The target is dTDP-4-dehydrorhamnose 3,5-epimerase, a bacterial enzyme.

Target sequence: MPSPLRKRNFMKFIELPLQGAYLIEPDPSFDERGYFARTFCRDEFKAKGLVFEFIQMSTSFNEHKGQIRGMHFQKPPHLETKLVRCTKGALYDIIQDIREESKTFGKYAVIKLSQKNRRMLYIPKGFAHGFKTLEDSTEVFYMMDEIYDPGSAASTAENLESFFECRFKEYIFPTLKALV

Starting antibody, heavy-chain and light-chain variable domains, each numbered sequentially from its first residue: VH: EVQLQQSGPELVQPGASVKISCKTSGYNFDVQDIHWVKQSHGKSLEWIGGIVVYYDSASYKQSFKDKATLTVDKSSSTAYMELNSLTSEDSAVYYCATALYYYWGQGTLVTVSA VL: DILLTQSPAILSVSPGERVSFSCRASQSVRSELHWFQQRINGSPRLLIEYADDLLSGIPSRFSGSGSGTDFTLTINSVESEDIADYYCQQRISSPYTFGSGTKLEIK

Folding the sequences together gives this model.
């Protein structure tokens, strides 16, 4: 028997083992044409205490599988919150907590984002961000609450390949053990 | 670590009610939905319903709409399912699970005496 | 309601063999198909999301494939710890439904 009484689609929020970072999954409504899915709702973000006023949106298109970007962040006073999703293709997204006062300082999470899973990653201020593409023609869409400032832009010189290949799969989900 | 700890086994008479608890820890209870799933002996899993914890908003499979009531107590990070008017067909293991089904309770056996 | 039919009901194989589990949907579920493992006396455990996305912490010997109505879970070299029931689940249309299940036995 179908359930005719779903009143409203709500996005699914899952806090990562890095405090303040969230995996967010839209709740699509399917029909024969495809689906409709809300990918941002100001009221839902505000109600959950997340940043809800994003001021800059950007797209990154990556032609080839295996391309690696990051780790990127901005220094004070231009710290940014990001909402990241994959609009075409697939990627492994990595975030690392670089908040020196945090219980999880230096720890990271790796999340698969894809057109197929529609997932989004909410990255609070004080994180570094990078990714590795899993398909040719991978497109990433970003929302940020701060403008790009070249004078504040920074990156880490870490070898991201080792992050994506061995150490991460066993501890991101479903376990809550902190990674490195 | 995320944990969902369910209340213990229930042996009940037909016509009675039972209230199963699902106490959560290791994550922000208000943010994630809770689903409830039935598994009769030797049978597959059947979704009963889910509750959007933040909004205290429950939805049910039609066949469970008059059988089950889903509630939450945010102050104790606990979800509840009450089953009423029990019959032998309600004898099963009942699970709670988080949104996206990443984490499950250990199950609660309900046995309705004949 | 979308019916998920799993076949065969029982698979009996020797350790190290490759095994495949079939799930067929009564109508298209696109890629909204997920796989669970349930060991005896255990809770269900999510293995694969969106037909082919292996969860973190699940051994790489597990894989999934398919879209639309026909889906396959594969273990490329069965180990004794893989003895369990396996269920598919669709999440395209409420109510979300689970497959009939396939029991894996090891000789």
């Amino acid at each position: 028997m179908p359930s005719p009484l779903r009143k409203r689609n709500f996005m699914k929020f899952i806090e990562l083992p890095l405090q303040g970072a969230y995996l967010i999954e839209p709740d699509p409504s399917f029909d024969e044409r495809g689906y409709f899915a809300r990918t941002f709702c100001r009221d839902e973000f505000k109600a959950k205490g997340l940043v809800f006023e994003f001021i800059q949106m950007s797209t990154s298109f990556n032609e080839h599988k295996g391309q690696i970007r990051g780790m990127h962040f901005q220094k004070p006073p231009h710290l940014e919150t990001k909402l990241v999703r994959c609009t075409k293709g697939a990627l492994y997204d990595i975030i690392q907590d670089i908040r020196e006062e945090s219980k999880t300082f230096g720890k990271y999470a790796v999340i698969k984002l894809s057109q197929k899973n529609r997932r989004m990653l909410y990255i609070p201020k004080g994180f570094a961000h990078g990714f590795k593409t899993l398909e040719d023609s991978t497109e990433v869409f970003y929302m940020m609450d701060e403008i790009y400032d070249p004078g504040s832009a920074a990156s880490t010189a870490e070898n991201l390949e080792s992050f994506f290949e061995c150490r991460f799969k066993e501890y991101i989900f479903p376990t809550l053990k902190a990674l490195v | 670590e995320v944990q969902l700890q369910q209340s213990g086994p229930e042996l009940v008479q037909p016509g009675a009610s039972v209230k199963i608890s699902c106490k959560t820890s290791g994550y922000n209870f208000d943010v994630q939905d809770i689903h409830w799933v039935k598994q009769s002996h030797g049978k597959s899993l059947e979704w009963i319903g889910g509750i959007v914890v933040y909004y205290d908003s429950a939805s049910y499979k039609q066949s469970f709409k008059d059988k089950a009531t889903l509630t939450v107590d945010k102050s104790s990070s606990t979800a509840y399912m009450e089953l009423n008017s029990l019959t032998s067909e309600d004898s099963a293991v009942y699970y709670c699970a988080t949104a996206l089904y990443y984490y499950w309770g250990q199950g609660t056996l309900v046995t309705v005496s004949a | 309601d979308i019916l998920l039919t799993q076949s065969p009901a029982i698979l009996s194989v020797s350790p190290g063999e490759r095994v495949s589990f079939s799930c067929r949907a009564s109508q298209s579920v696109r890629s909204e198909l997920h796989w669970f493992q349930q060991r005896i006396n255990g809770s269900p455990r999510l293995l694969i999301e969106y037909a082919d996305d292996l969860l973190s912490g699940i051994p790489s010997r597990f894989s999934g494939s398919g879209s639309g109505t026909d889906f396959t879970l594969t273990i490329n070299s069965v180990e004794s710890e893989d003895i369990a029931d396996y269920y598919c689940q669709q999440r395209i249309s409420s109510p979300y439904t689970f497959g009939s299940g396939t029991k894996l036995e090891i000789k």

The structures and binding outcomes below all come from computation; none has been measured.

## Variant 1: heavy-chain L100H and light-chain D52E

The first variant combines two substitutions, L100H in CDR-H3 of the heavy-chain and D52E in CDR-L2 of the light-chain, and it is far less likely to bind, by the model. The starting antibody remains the template. There, heavy-chain Leu100 lies against target Ile14 and the carbon chain of target Glu25, while light-chain Asp52 forms a salt bridge with target Lys116. With both changes made, the model no longer finds a reliable placement, so neither new contact can be read. One plausible factor is that histidine, more polar than leucine, suits Ile14 less well. Glutamate keeps the negative charge but is longer, and the pair cannot be separated.

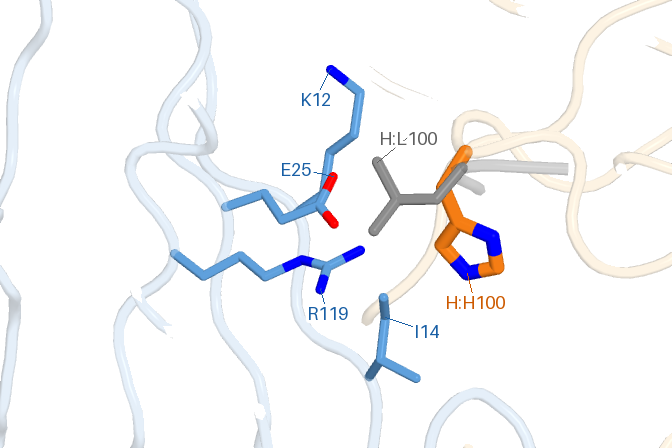
Close-up of heavy-chain L100H near target Lys12, Ile14, Glu25 and Arg119, with the old side chain gray, the new one orange and the target's residues blue. Dashes in these pictures mark polar contacts in a single prediction; only those that persist from model to model count as bonds in the text.

## Variant 2: heavy-chain V31A and light-chain L54K

This variant carries V31A in CDR-H1 of the heavy-chain and L54K in CDR-L2 of the light-chain. It scores below the template in predicted binding, so neither substitution is kept. In the template, heavy-chain Val31 rests on target Phe13, Tyr22 and Lys48. Alanine holds on to Phe13 alone, adding a backbone-to-backbone hydrogen bond there. Light-chain residue 54 has no steady target contact before or after. The smaller alanine probably covers too little of this patch, although heavy-chain Tyr102 also loses its packing on target Ile14, and the lysine's share is unknown.

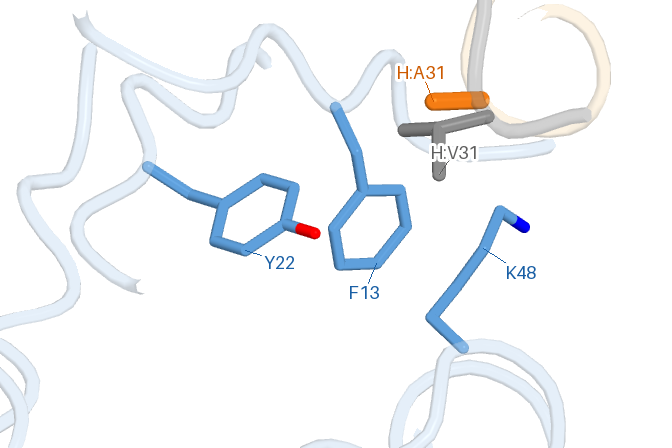
Close-up of heavy-chain V31A with target Phe13, Tyr22 and Lys48.

## Variant 3: heavy-chain Y55F and light-chain P95A

Here Y55F, in CDR-H2 of the heavy-chain, is paired with P95A, in CDR-L3 of the light-chain. Predicted binding is essentially unchanged, and the template stands. Heavy-chain Tyr55 packs on target Phe10; phenylalanine still does, and also reaches target Glu44. Light-chain residue 95 touches nothing steadily in either version. The two tyrosine and phenylalanine rings differ only by a hydroxyl, which makes no contact in the template, so its loss would be expected to matter little. The pose does shift somewhat, and the comparison covers both edits at once.

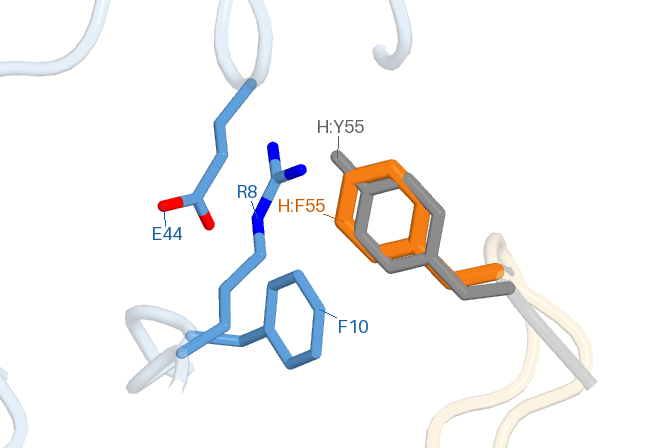
Close-up of heavy-chain Y55F with target Arg8, Phe10 and Glu44.

## Variant 4: light-chain Y96F

A single substitution, Y96F in CDR-L3 of the light-chain, leaves the modelled interaction about as strong as before. The template is retained. Light-chain Tyr96 makes only a marginal contact with target Asp27, and phenylalanine makes no steady one. Elsewhere, light-chain Ser56 gains some packing on target Ile172. Since the tyrosine sits at the fringe of the interface, removing its hydroxyl probably costs little.

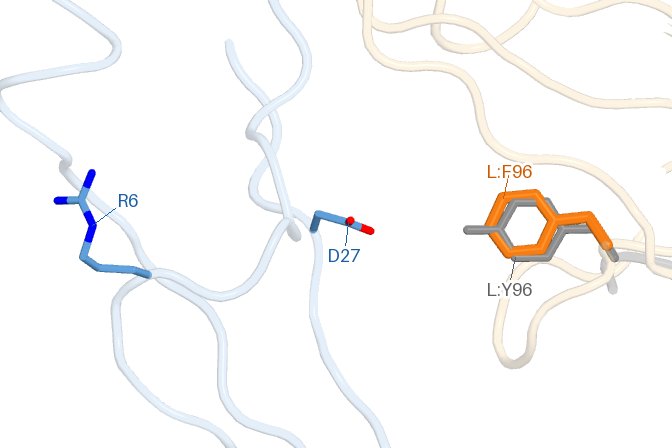
Close-up of light-chain Y96F with target Arg6 and Asp27.

## Variant 5: heavy-chain Y55T and light-chain P95L

Heavy-chain position 55 changes again, this time by Y55T, alongside light-chain P95L. The variant is about as likely to bind as the template, by the model, and is not carried forward. Threonine is much smaller than tyrosine and has no ring, yet it still packs on target Phe10; light-chain Leu95, like the proline, has no steady contact. Around them, heavy-chain Asn28 gains a hydrogen bond to target Tyr22, while heavy-chain Tyr54 loses its hydrogen bond to the backbone of target Ala47. Such gains and losses may offset one another, and an aromatic ring at position 55 does not look essential.

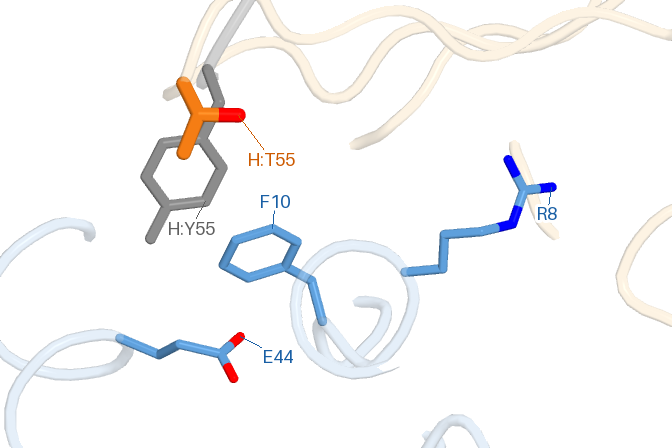
Close-up of heavy-chain Y55T with target Arg8, Phe10 and Glu44.

## Variant 6: heavy-chain Y54K and heavy-chain A99T

Both substitutions are in the heavy-chain: Y54K in CDR-H2 and A99T in CDR-H3. The variant is expected to be a stronger binder than the template, and it becomes the new template with both changes. Tyr54 packs on target Ala47 and its side chain hydrogen-bonds to that residue's backbone. Lys54 keeps both interactions and extends over target Lys48. At position 99, alanine only grazes target Lys12 and Ile14, whereas threonine packs on both. The larger threonine side chain plausibly helps fill that space, but the pose shifts and the two edits are not tested apart.

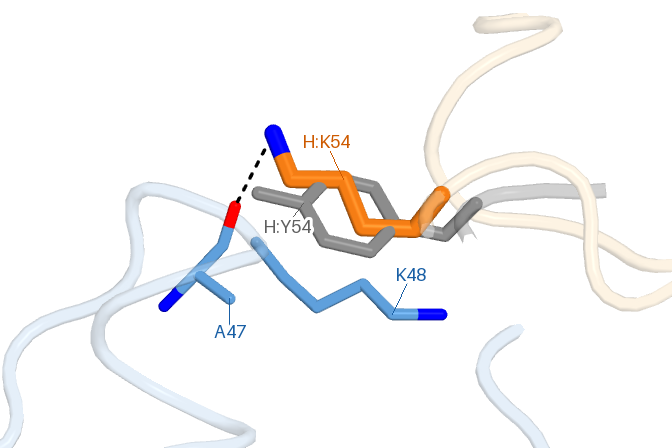
Close-up of heavy-chain Y54K with target Ala47 and Lys48.

## Variant 7: heavy-chain Y55E and heavy-chain Y102M

Built on the new template, this variant joins Y55E in CDR-H2 to Y102M in CDR-H3, both in the heavy-chain. The modelled interaction gets much weaker, and both changes are dropped. In the template, Tyr102 packs on target Ile14 and Leu179 and hydrogen-bonds to target Arg119; Met102 does little more than graze Arg119. Meanwhile Glu55 keeps target Phe10 but gives up target Ala47. Methionine is greasy but cannot replace the tyrosine hydroxyl's hydrogen-bonding ability, which may be part of the loss. The pairing leaves the blame undivided.

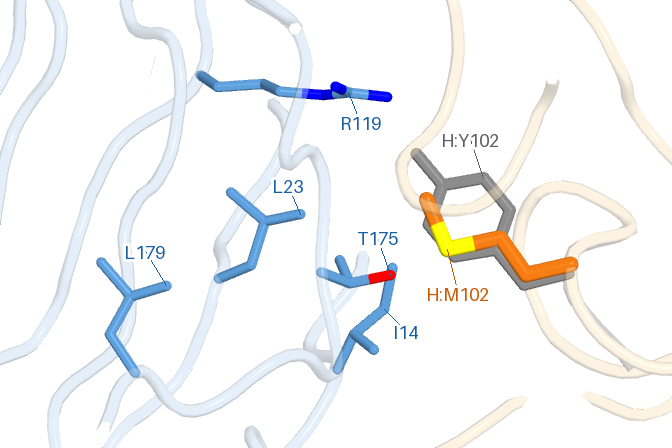
Close-up of heavy-chain Y102M with target Ile14, Leu23, Arg119, Thr175 and Leu179.

## Variant 8: heavy-chain V31D and light-chain L55Y

The pair here is V31D in CDR-H1 of the heavy-chain and L55Y in CDR-L2 of the light-chain. Predicted binding is reduced, and the template keeps Val31 and Leu55. Heavy-chain Val31 packs on target Tyr22 and Lys48, and its backbone hydrogen-bonds to Lys48. Asp31 forms a salt bridge with Lys48 but also lies close to target Glu15, which has the same negative charge. That repulsion may offset what the salt bridge offers. The pose also moves, with heavy-chain Lys54 losing its contacts with target Ala47. Light-chain residue 55 has no steady contact in either form.

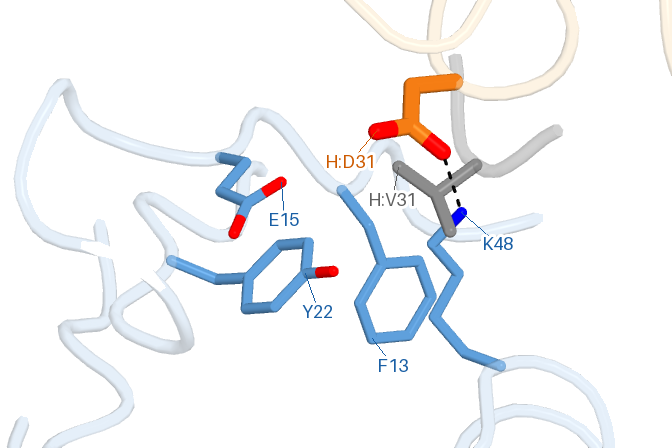
Close-up of heavy-chain V31D with target Phe13, Glu15, Tyr22 and Lys48.

## Variant 9: heavy-chain Y102R and light-chain Y50N

Two tyrosines are replaced together: Y102R in CDR-H3 of the heavy-chain and Y50N in CDR-L2 of the light-chain. This variant scores far below the template in predicted binding and is set aside. Heavy-chain Tyr102 packs on target Ile14 and Leu179 and hydrogen-bonds to target Arg119. Light-chain Tyr50 hydrogen-bonds to target Glu25, packs on Glu25, Lys116 and Asn117, and offers a backbone hydrogen bond to Lys116. No dependable pose emerges for the variant. An arginine facing Arg119 would bring like charges together, and that is a likely handicap, though the loss of Tyr50 could weigh as much.

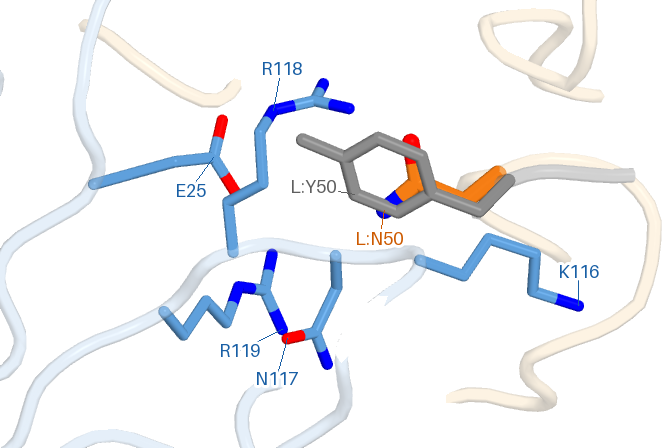
Close-up of light-chain Y50N, laid onto the earlier design's pose, with target Glu25, Lys116, Asn117, Arg118 and Arg119.

## Variant 10: heavy-chain D56E

D56E, in CDR-H2 of the heavy-chain, is tested alone, and the model sees no real change in predicted binding. The template keeps Asp56. Neither aspartate nor glutamate has a steady target contact here, and both carry a negative charge, so a flat result is unsurprising. Nearby heavy-chain Val52 loses its packing on target Phe10, with no evident penalty.

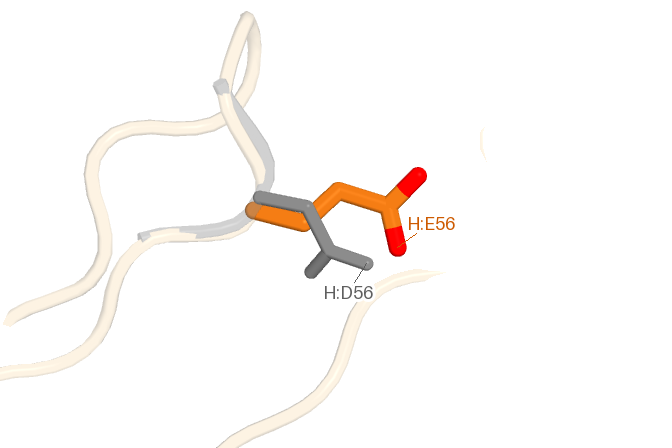
Close-up of heavy-chain D56E, with no target residue close enough to be drawn.

## Variant 11: light-chain S56D

Also a lone substitution, S56D in CDR-L2 of the light-chain makes the variant less likely to bind than the template, by the model. Ser56 therefore stays. In the template it only brushes target Lys177 and Ala178; Asp56 brushes target Pro174 and Lys177 instead. A negative charge near a lysine would ordinarily seem favorable, so the contacts do not account for this drop.

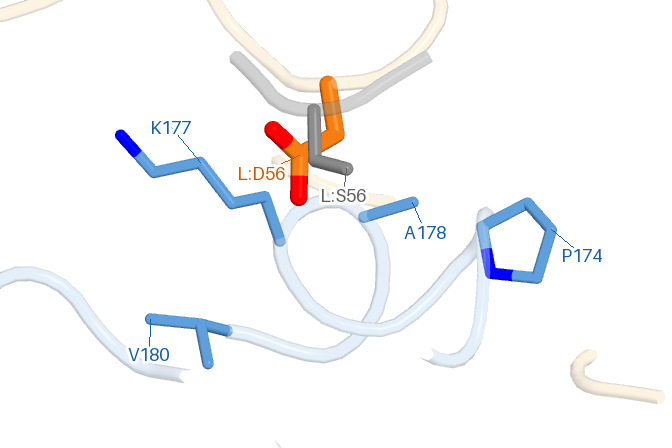
Close-up of light-chain S56D with target Pro174, Lys177, Ala178 and Val180.

## Variant 12: heavy-chain S57K

With S57K in CDR-H2 of the heavy-chain, the variant scores level with the template in predicted binding, and the substitution is not adopted. Ser57 has no steady target contact. The longer lysine reaches target Phe10 and packs on it, yet this brings no predicted gain. Perhaps a flexible, charged side chain gets little from lying against an aromatic ring at this edge of the site.

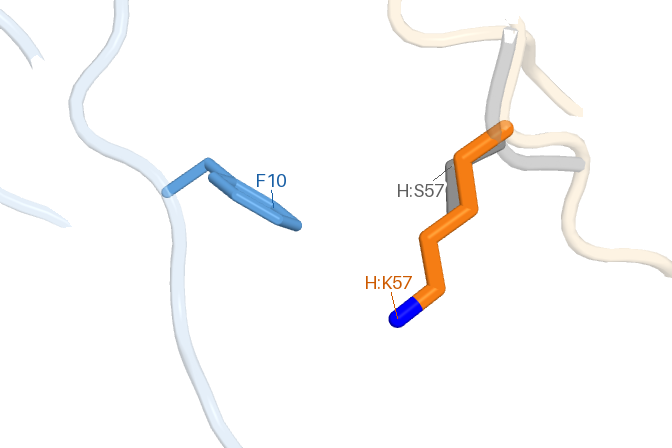
Close-up of heavy-chain S57K with target Phe10.

## Variant 13: light-chain L55N

Light-chain position 55, in CDR-L2, is revisited by itself with L55N, and the expected binding strength stays about the same. Leu55 remains in the template. It makes no steady contact with the target, and Asn55 merely skims target Pro174 and Thr175. With so little contact either way, the small effect makes sense. Two side changes, light-chain Glu49 nearing the like-charged target Glu25 and heavy-chain Val52 leaving target Phe10, do not visibly alter the prediction.

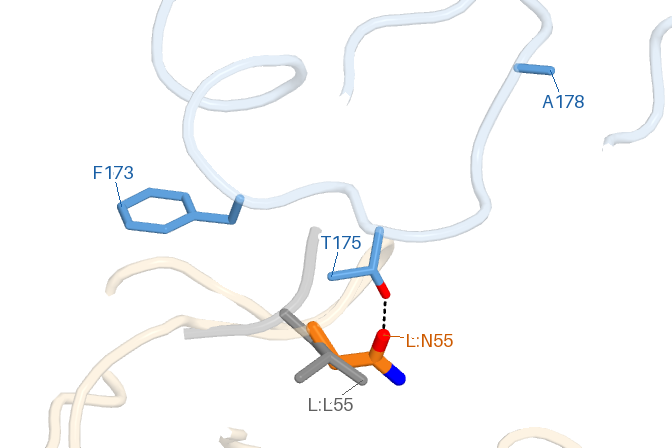
Close-up of light-chain L55N with target Phe173, Thr175 and Ala178.

## Variant 14: heavy-chain D33N

D33N alters one residue in CDR-H1 of the heavy-chain, and the variant is expected to be a much weaker binder than the template. Asp33 is kept. It forms a salt bridge with target Lys12. Asparagine is nearly the same size but uncharged, so it cannot supply that salt bridge, and the model finds no trustworthy pose. Because this is the only edit, the drop belongs to it, and the lost charge is the likeliest reason.

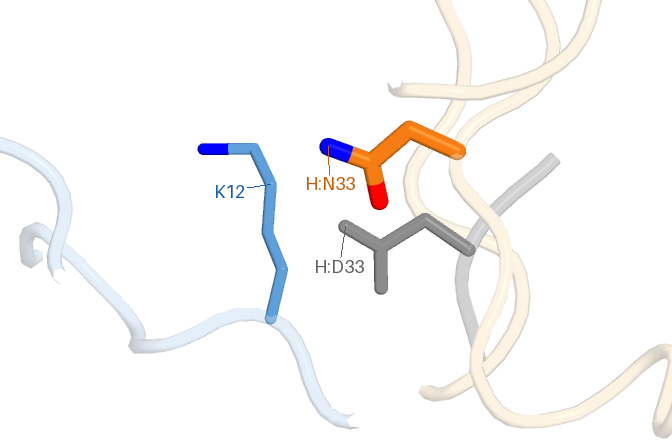
Close-up of heavy-chain D33N with target Lys12.

## Variant 15: heavy-chain K54V

The last substitution, K54V, returns to CDR-H2 of the heavy-chain, and the modelled interaction gets stronger. Val54 enters the template beside the Thr99 already there. Lys54 packs on target Ala47 and Lys48 and hydrogen-bonds to the backbone of Ala47; Val54 keeps only the packing on Ala47. Fewer direct contacts thus accompany a better prediction. A likely reason is that valine, small and uncharged, suits Ala47 without setting a positive charge beside Lys48. Heavy-chain Tyr27 also gains packing on target Ile14 and Glu15.

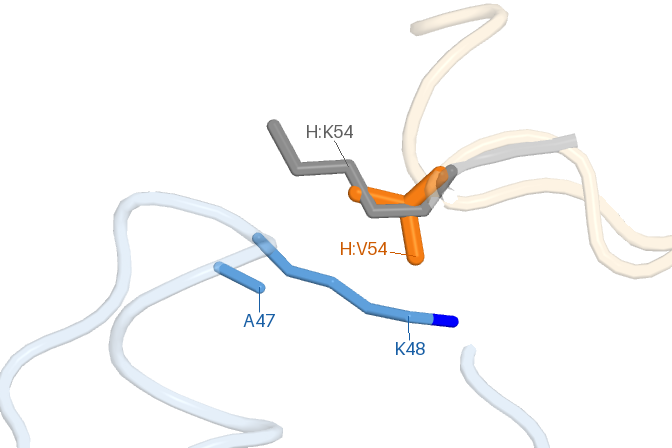
Close-up of heavy-chain K54V with target Ala47 and Lys48.

## The final design

The best design is this last variant, which differs from the starting antibody by heavy-chain Y54V and A99T. It is far more likely to bind than the start, by the model, and its predicted interface is confident.

Final antibody, heavy-chain and light-chain: VH: EVQLQQSGPELVQPGASVKISCKTSGYNFDVQDIHWVKQSHGKSLEWIGGIVVVYDSASYKQSFKDKATLTVDKSSSTAYMELNSLTSEDSAVYYCATTLYYYWGQGTLVTVSA VL: DILLTQSPAILSVSPGERVSFSCRASQSVRSELHWFQQRINGSPRLLIEYADDLLSGIPSRFSGSGSGTDFTLTINSVESEDIADYYCQQRISSPYTFGSGTKLEIK

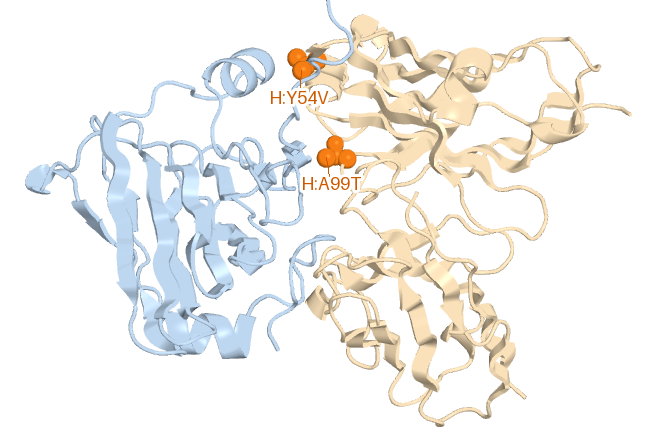
The whole final complex, with the target pale blue, the binder pale orange and the side chains that differ from the start shown as orange spheres.

## What this target wants from a binder

The predictions favor a negative charge at heavy-chain position 33, facing target Lys12; this is the clearest requirement, since D33N alone is so damaging. Light-chain Asp52, Asp53 and Glu32 form similar salt bridges with target Lys116, Lys112 and Arg118, but only Asp52 is varied, and never alone.

Around target Ile14, the model favors heavy-chain Leu100 and Tyr102, the latter also hydrogen-bonding to target Arg119. Replacing either goes badly, though always with a second edit. Light-chain Tyr50 carries the same caveat. Threonine at heavy-chain position 99 arrives in a successful pair, so its own value is likely but unproven.

At heavy-chain position 31, valine fares better than alanine or aspartate in paired tests, which hints at a mid-sized, uncharged side chain. Position 54, against target Ala47, favors small and greasy valine over lysine. Position 55 tolerates phenylalanine or threonine on target Phe10; glutamate is doubtful, having been tried only beside Y102M.

Edits at the rim, such as heavy-chain positions 56 and 57 or light-chain positions 55 and 96, change little, but light-chain S56D is a caution that weak contact does not guarantee tolerance. Above all, the predictions advise against removing the charge that meets Lys12, and suggest avoiding positive charge near Lys48 or Arg119 and negative charge near Glu15.